Side-chain substitutions in a nanobody against a Bremerella protein

The target is a carboxypeptidase regulatory-like domain-containing protein from Bremerella, possibly just one domain of it. The site combines a patch of strands with neighboring loops, including a long, proline-rich stretch.

Target sequence: MLNRPVESCLGLTKSAGTLLLLMSLVAAAGCGNENESIVRGKVTYQGKNLTGGTILFNPIDETQPSAHAAIHSDGSYEIKAIAGENKVIINWYSEVDPTLEPGDPGYTIPKPLIPSKYSNIDTTPLVRTVEKQETVIDFALD

Starting nanobody (VHH): DVQLQESGGGLVQAGGSLRLSCAASGSILDMFLVGWWRQAPGKEREFVARIDVNLKTYLADSVKGRFTISIDSAENTLALQMNRLKPEDTAVYYCFAFRDSSYWGQGTQVTVSS

Folding the sequences together gives this model.
Amino acid sequence: MLNRPVESCLGLTKSAGTLLLLMSLVAAAGCGNENESIVRGKVTYQGKNLTGGTILFNPIDETQPSAHAAIHSDGSYEIKAIAGENKVIINWYSEVDPTLEPGDPGYTIPKPLIPSKYSNIDTTPLVRTVEKQETVIDFALD
Amino acid sequence: DVQLQESGGGLVQAGGSLRLSCAASGSILDMFLVGWWRQAPGKEREFVARIDVNLKTYLADSVKGRFTISIDSAENTLALQMNRLKPEDTAVYYCFAFRDSSYWGQGTQVTVSS
């Protein structure tokens, strides 16, 4: 172990010991974020499932990354989010003819299909605690 | 005003792969469209791929099955994975974003040698 990185995936194992006993210990080291948790749920607006859109989980802990996912046509989503308290942003926009470009005749600007407060990190009322175990979190928007 | 900067272009043999990246000064997830266009010498700029505000993806017929477009929200970047490259893919590739205006990057050269 030539270099002494503060924390490489293996750097943690300063321990020597029984041959690689410590293999089991090293095998536990992953490169993923240990605080990530799978969250599933459904999003509705005024009692009806969203049929598209996006959801973003923004941890209150600013040192942790945000995560985003698409909302499926049945209103369901699945996302790997950071455990702990998260602000949640939901966007849902009208579809635009995908064969048109901005500026083409007939091109329409996407229109929000839910109140804009849900789509802005500074105004969203959606705050949820993500548990370390896989959990279900549903959103009923008005 | 959104600024876009591409990277990842270069010279590659036919059949090879490249991954382009586009860094943006504003939130990519807030754009109505983000995507890639390309322009070969002597030709008009042509659509390659895009993602809309609902995260639906669209690719030009000439690149379907070979190119993949994605967003990394943590890094606020747009990527274009280009596989099985052909000499016909040689072009300057431009990152594009649209919301209140159209924003274009400076472009990155991709050259595919036979």

Numbering runs sequentially along each chain, not by an antibody scheme. All structures and binding changes here are computed, and none has been confirmed by measurement.

The first design makes Tyr58Asn in CDR2, which is predicted to be tolerated, with little change. Tyrosine rests against the target's Pro98, while asparagine only grazes it, suggesting that this contact contributes little. The starting sequence remains the best design so far.

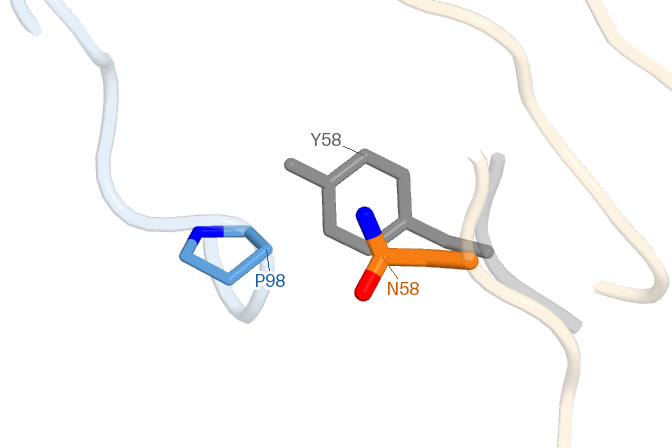
Tyr58Asn beside target Pro98, with the old side chain gray, the new one orange and target residues blue. The close-ups each come from a single predicted structure, whose polar contacts are dashed; the description keeps to bonds found in a majority of the models.

With Leu55Phe, also in CDR2, predicted affinity falls. Leucine sits against the target's Thr54 and Ala70, whereas phenylalanine lies against Leu56 and His68. Binder Ser73 gains a hydrogen bond, but binder Leu29 and Asn54 lose packing, so the ring may disturb its neighbors' fit. Leucine stays.

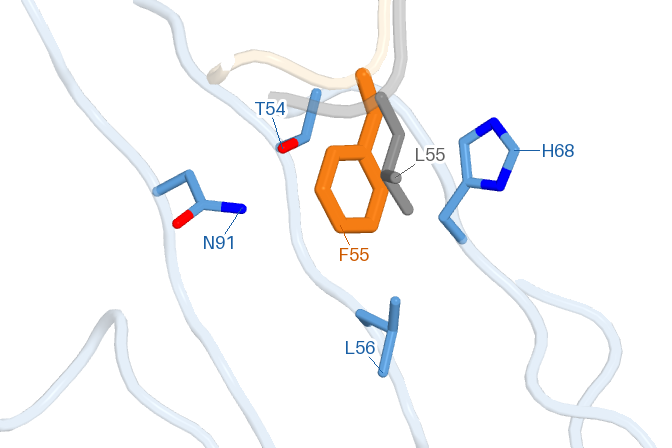
Leu55Phe, with the old binder overlaid on the new pose, near target Thr54, Leu56, His68 and Asn91.

Val53Ile in CDR2 leaves predicted affinity about the same. Both branched side chains lean on the target's Tyr93, and the extra carbon finds no new partner. The substitution is not kept.

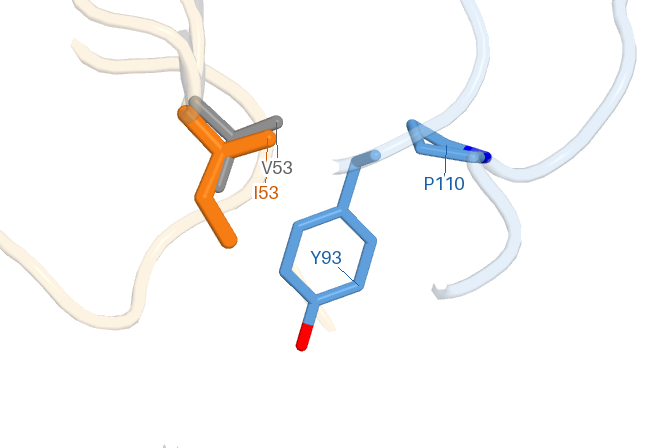
Val53Ile near target Tyr93 and Pro110.

Leu29Glu + Tyr58His is computed to be unfavorable and is dropped. In CDR1, glutamate trades leucine's packing against the target's His68 for a hydrogen bond, while the new histidine still touches target Pro98. Other contacts shift, including a loss of packing between binder Leu33 and target Pro102. Partly burying a charge may be costly, though the two effects cannot be separated.

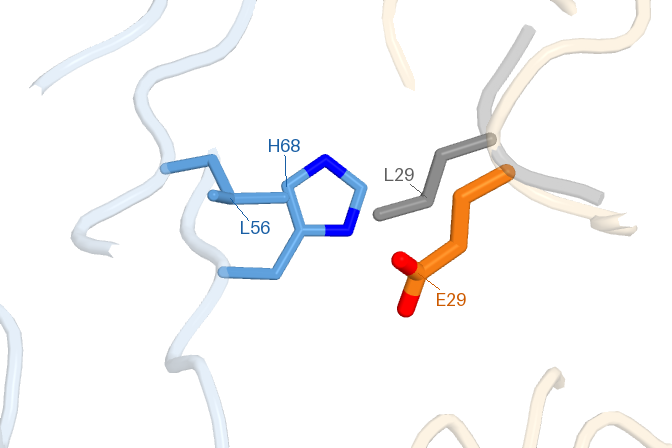
Leu29Glu near target Leu56 and His68.

For Arg50Phe + Leu55Tyr, predicted affinity falls sharply, and the pair is discarded. Arg50, in CDR2, normally hydrogen-bonds to the backbone of the target's Pro98 and forms a salt bridge with Glu101. Phenylalanine can do neither, and tyrosine again puts a ring at binder position 55. No reliable binding geometry emerges, so the new contacts are unknown.

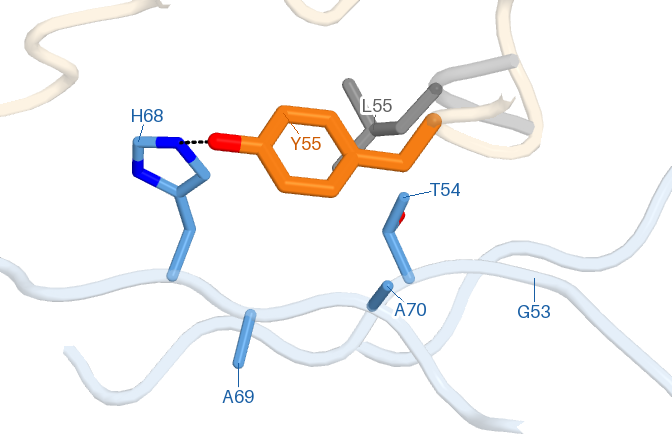
Leu55Tyr near target Gly53, Thr54, His68, Ala69 and Ala70.

Asp52Asn in CDR2 is computed to be favorable. Aspartate has no stable partner on the target, but asparagine hydrogen-bonds to its Glu95, and binder Asn54 now does too. Replacing a negative charge with an amide donor plausibly removes repulsion from that glutamate. This becomes the best design so far.

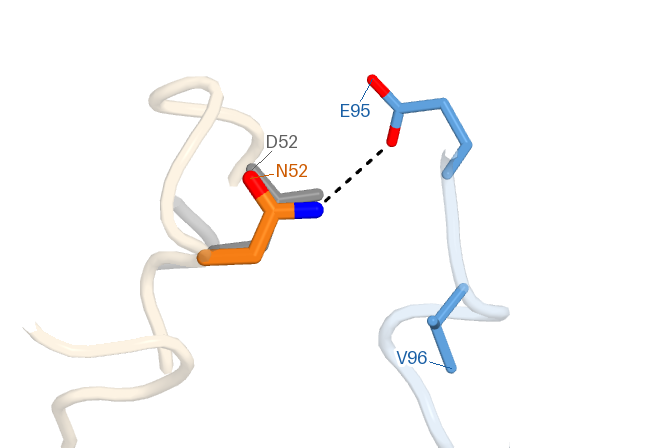
Asp52Asn beside target Glu95 and Val96.

On that background, Leu33Gly in CDR1 is predicted to be severely damaging. Leucine lies against the target's Pro102, and with glycine the complex cannot be modelled with confidence. Losing the hydrophobic contact and loosening the loop could both contribute. Leucine is retained.

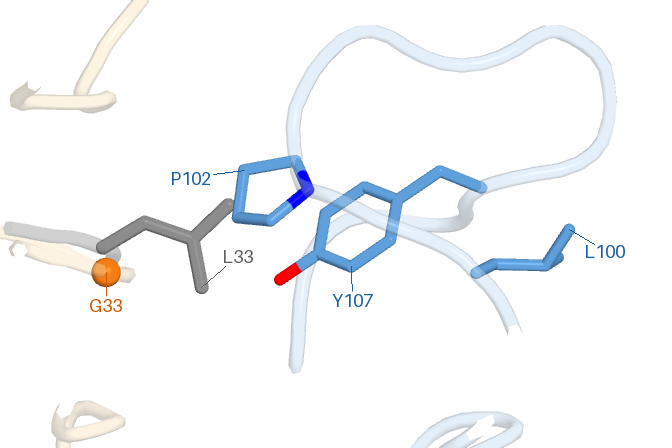
Leu33Gly near target Leu100, Pro102 and Tyr107.

Arg50Ser + Phe96Tyr is computed to be strongly unfavorable and goes no further. Serine makes no lasting contact, leaving arginine's bonds to the target's Pro98 and Glu101 unreplaced. In CDR3, Phe96 has no consistent partner, and tyrosine only brushes target Pro102. Binder Leu33 loses that proline, while binder Tyr58 gains a hydrogen bond to target Glu95. The missing arginine is the likelier cause, though it is not isolated.

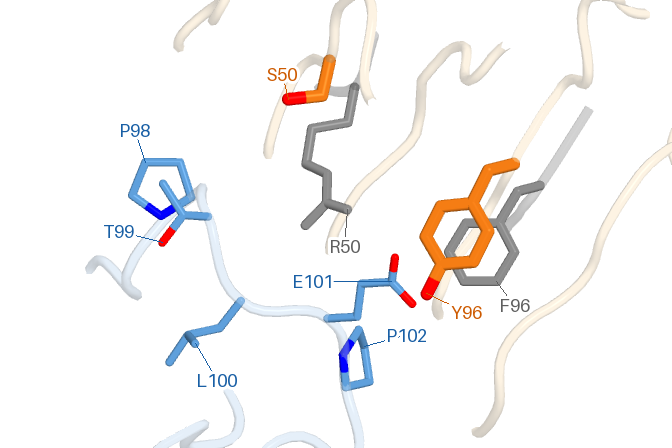
Arg50Ser + Phe96Tyr beside target Pro98, Thr99, Leu100, Glu101 and Pro102.

Predicted affinity falls with Leu33Phe + Tyr58Met, so neither is adopted. The new residues keep the old contacts with the target's Pro102 and Pro98, respectively, but framework Trp37 no longer lies against target Glu101. A bulkier residue at binder position 33 may nudge the target loop away.

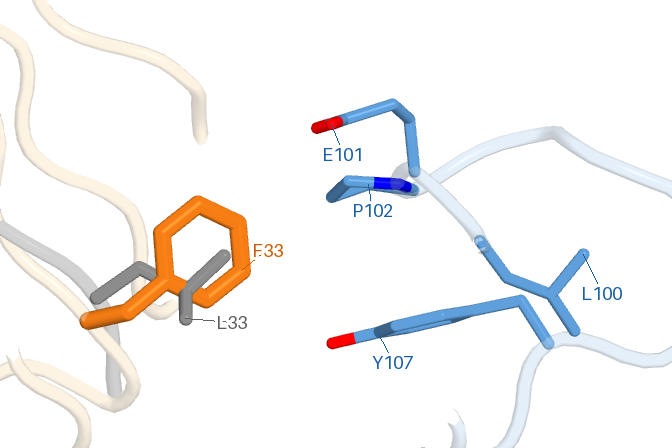
Leu33Phe near target Leu100, Glu101, Pro102 and Tyr107.

Arg50Leu + Asn54His is predicted to be highly damaging and is set aside. Leucine cannot make arginine's polar bonds. The design also gives up Asn54, which nestles against the target's Gly53 and Tyr93 and hydrogen-bonds to Glu95 and the Tyr93 backbone. The modelled placement is too uncertain to show what histidine does instead.

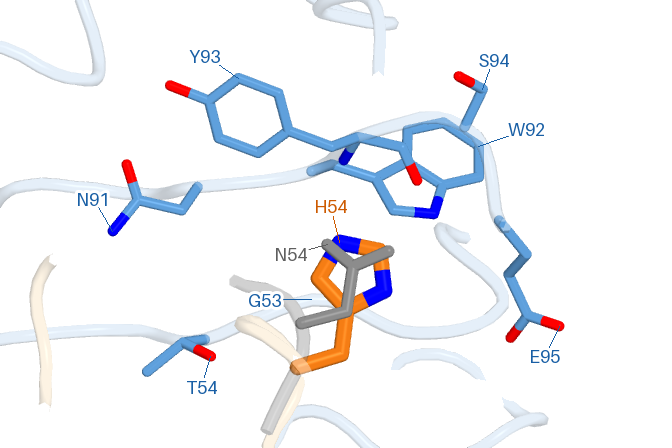
Asn54His near target Gly53, Thr54 and the stretch from Asn91 to Glu95.

With Arg50Tyr + Tyr58Asp, predicted affinity falls steeply, and the best design so far is unchanged. The pair removes a positive charge and adds a negative one facing an acidic target loop, where the old residues both touch Pro98. That mismatch is a plausible cause, but there is no trustworthy pose to check it against.

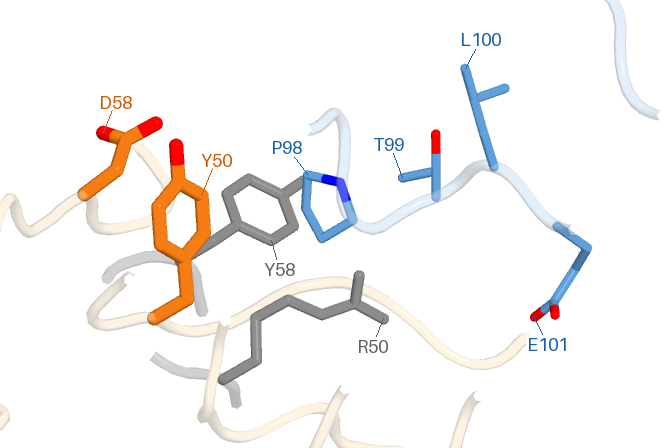
Arg50Tyr + Tyr58Asp near target Pro98, Thr99, Leu100 and Glu101.

Leu29Phe is predicted to be advantageous and is carried forward alongside Asn52. Where leucine reaches only the target's His68, phenylalanine also covers Thr54 and Leu56, and its backbone hydrogen-bonds to Asn91. Binder Val53 gains a backbone hydrogen bond to target Thr54 and contact with Asn91, while framework Ser73 bonds to the backbone of target Ser66. The broader ring seems to seat the nanobody more snugly on the strands.

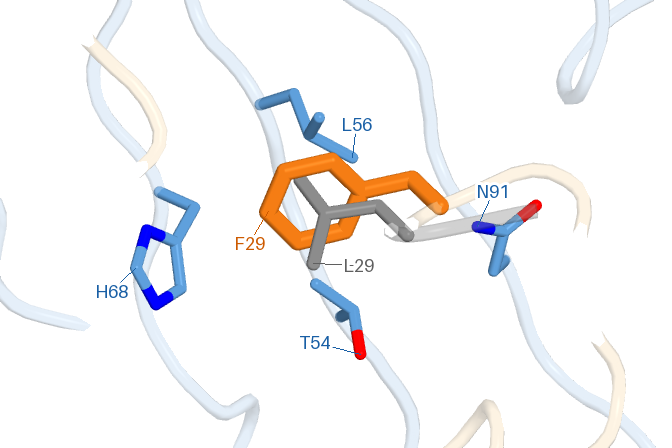
Leu29Phe near target Thr54, Leu56, His68 and Asn91.

Leu33Tyr is computed to be unfavorable against this design. Tyrosine hydrogen-bonds to the target's Glu101 but gives up leucine's packing on Pro102. The polar bond apparently does not repay the lost fit, and leucine stays.

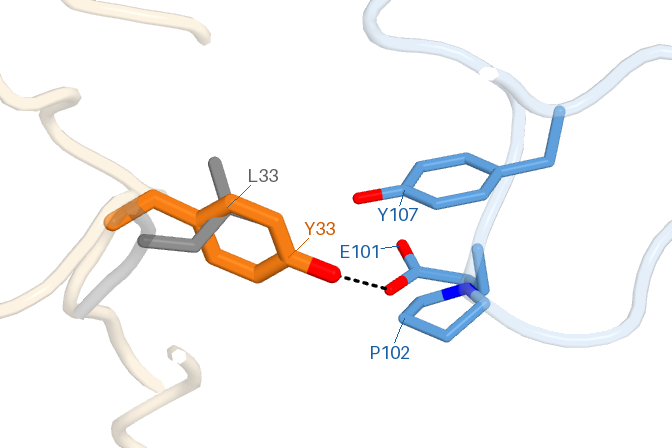
Leu33Tyr near target Glu101, Pro102 and Tyr107.

With Met31Phe + Val53Ile, predicted affinity rises, making this the best design so far. Neither residue at CDR1 position 31 holds a steady contact with the target. Isoleucine keeps valine's contacts with target Thr54, Asn91 and Tyr93, and binder Asn54 loses its packing against Tyr93. The contacts do not explain the gain. Val53Ile alone changes little on the starting background, but that does not establish which substitution matters here.

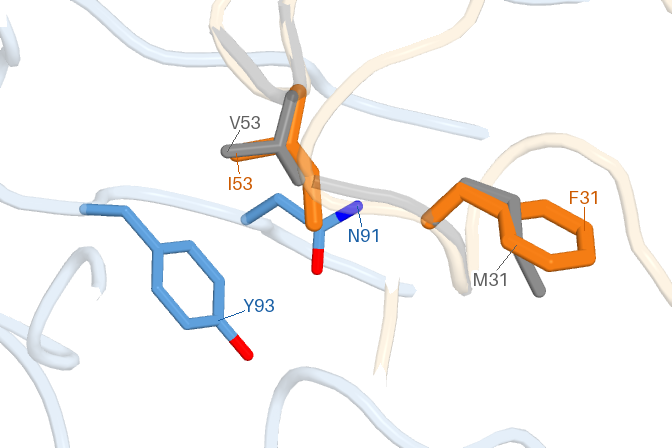
Met31Phe + Val53Ile, with target Asn91 and Tyr93.

Phe98Pro in CDR3 is computed to be very unfavorable and is not kept. Phenylalanine spans the target's Pro102, Tyr107 and Ile109, while proline reaches only Pro102. Binder Phe29 and Leu33 also lose packing, and a few new contacts elsewhere do not compensate. This hydrophobic cluster appears to need a large side chain, and proline may also distort the loop.

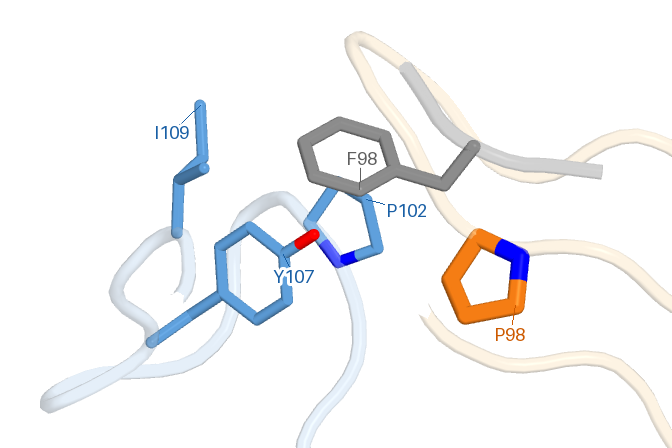
Phe98Pro near target Pro102, Tyr107 and Ile109.

Tyr58Val is predicted to be tolerated, with no clear gain or loss. Valine makes only glancing contact with the target's Pro98, again suggesting that tyrosine's fuller packing matters little. Tyrosine remains.

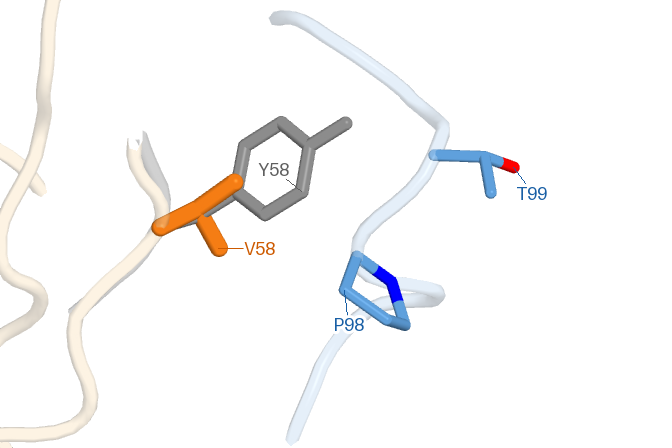
Tyr58Val near target Pro98 and Thr99.

The best design overall is Leu29Phe + Met31Phe + Asp52Asn + Val53Ile. It is predicted to bind far better than the start, and its interface is modelled with confidence.

Final sequence: DVQLQESGGGLVQAGGSLRLSCAASGSIFDFFLVGWWRQAPGKEREFVARININLKTYLADSVKGRFTISIDSAENTLALQMNRLKPEDTAVYYCFAFRDSSYWGQGTQVTVSS

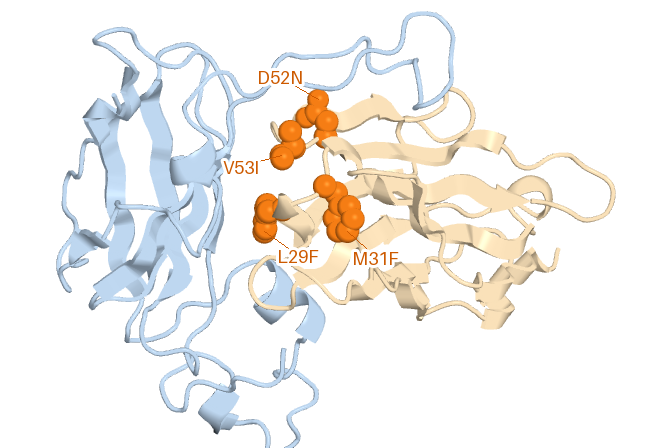
The final complex, with the target pale blue, the binder pale orange and side chains that differ from the start as orange spheres.

On the target's strands, the predictions favor hydrophobic coverage: phenylalanine at binder position 29 over Thr54, Leu56 and His68, with leucine rather than a ring at 55. Valine or isoleucine suits binder position 53, beside target Tyr93. Along the proline-rich loop, they favor phenylalanine at binder position 98 and leucine at 33, where both glycine and aromatic replacements fare worse. Binder Phe32 and Trp37 also lie against this loop but are never varied.

Near the target's Glu95, the predictions favor neutral hydrogen-bond donors, supplied by binder Asn52 and Asn54, so an acid at 52 is best avoided. Binder Arg50 looks worth preserving. Every design lacking it does far worse in prediction, although each carries a second substitution, and the final model shows only its bond to the target's Pro98 backbone, without the salt bridge. Binder position 58 is more forgiving, accepting asparagine or valine. Throughout, the predictions argue against trading well-fitted hydrophobic packing for a lone hydrogen bond.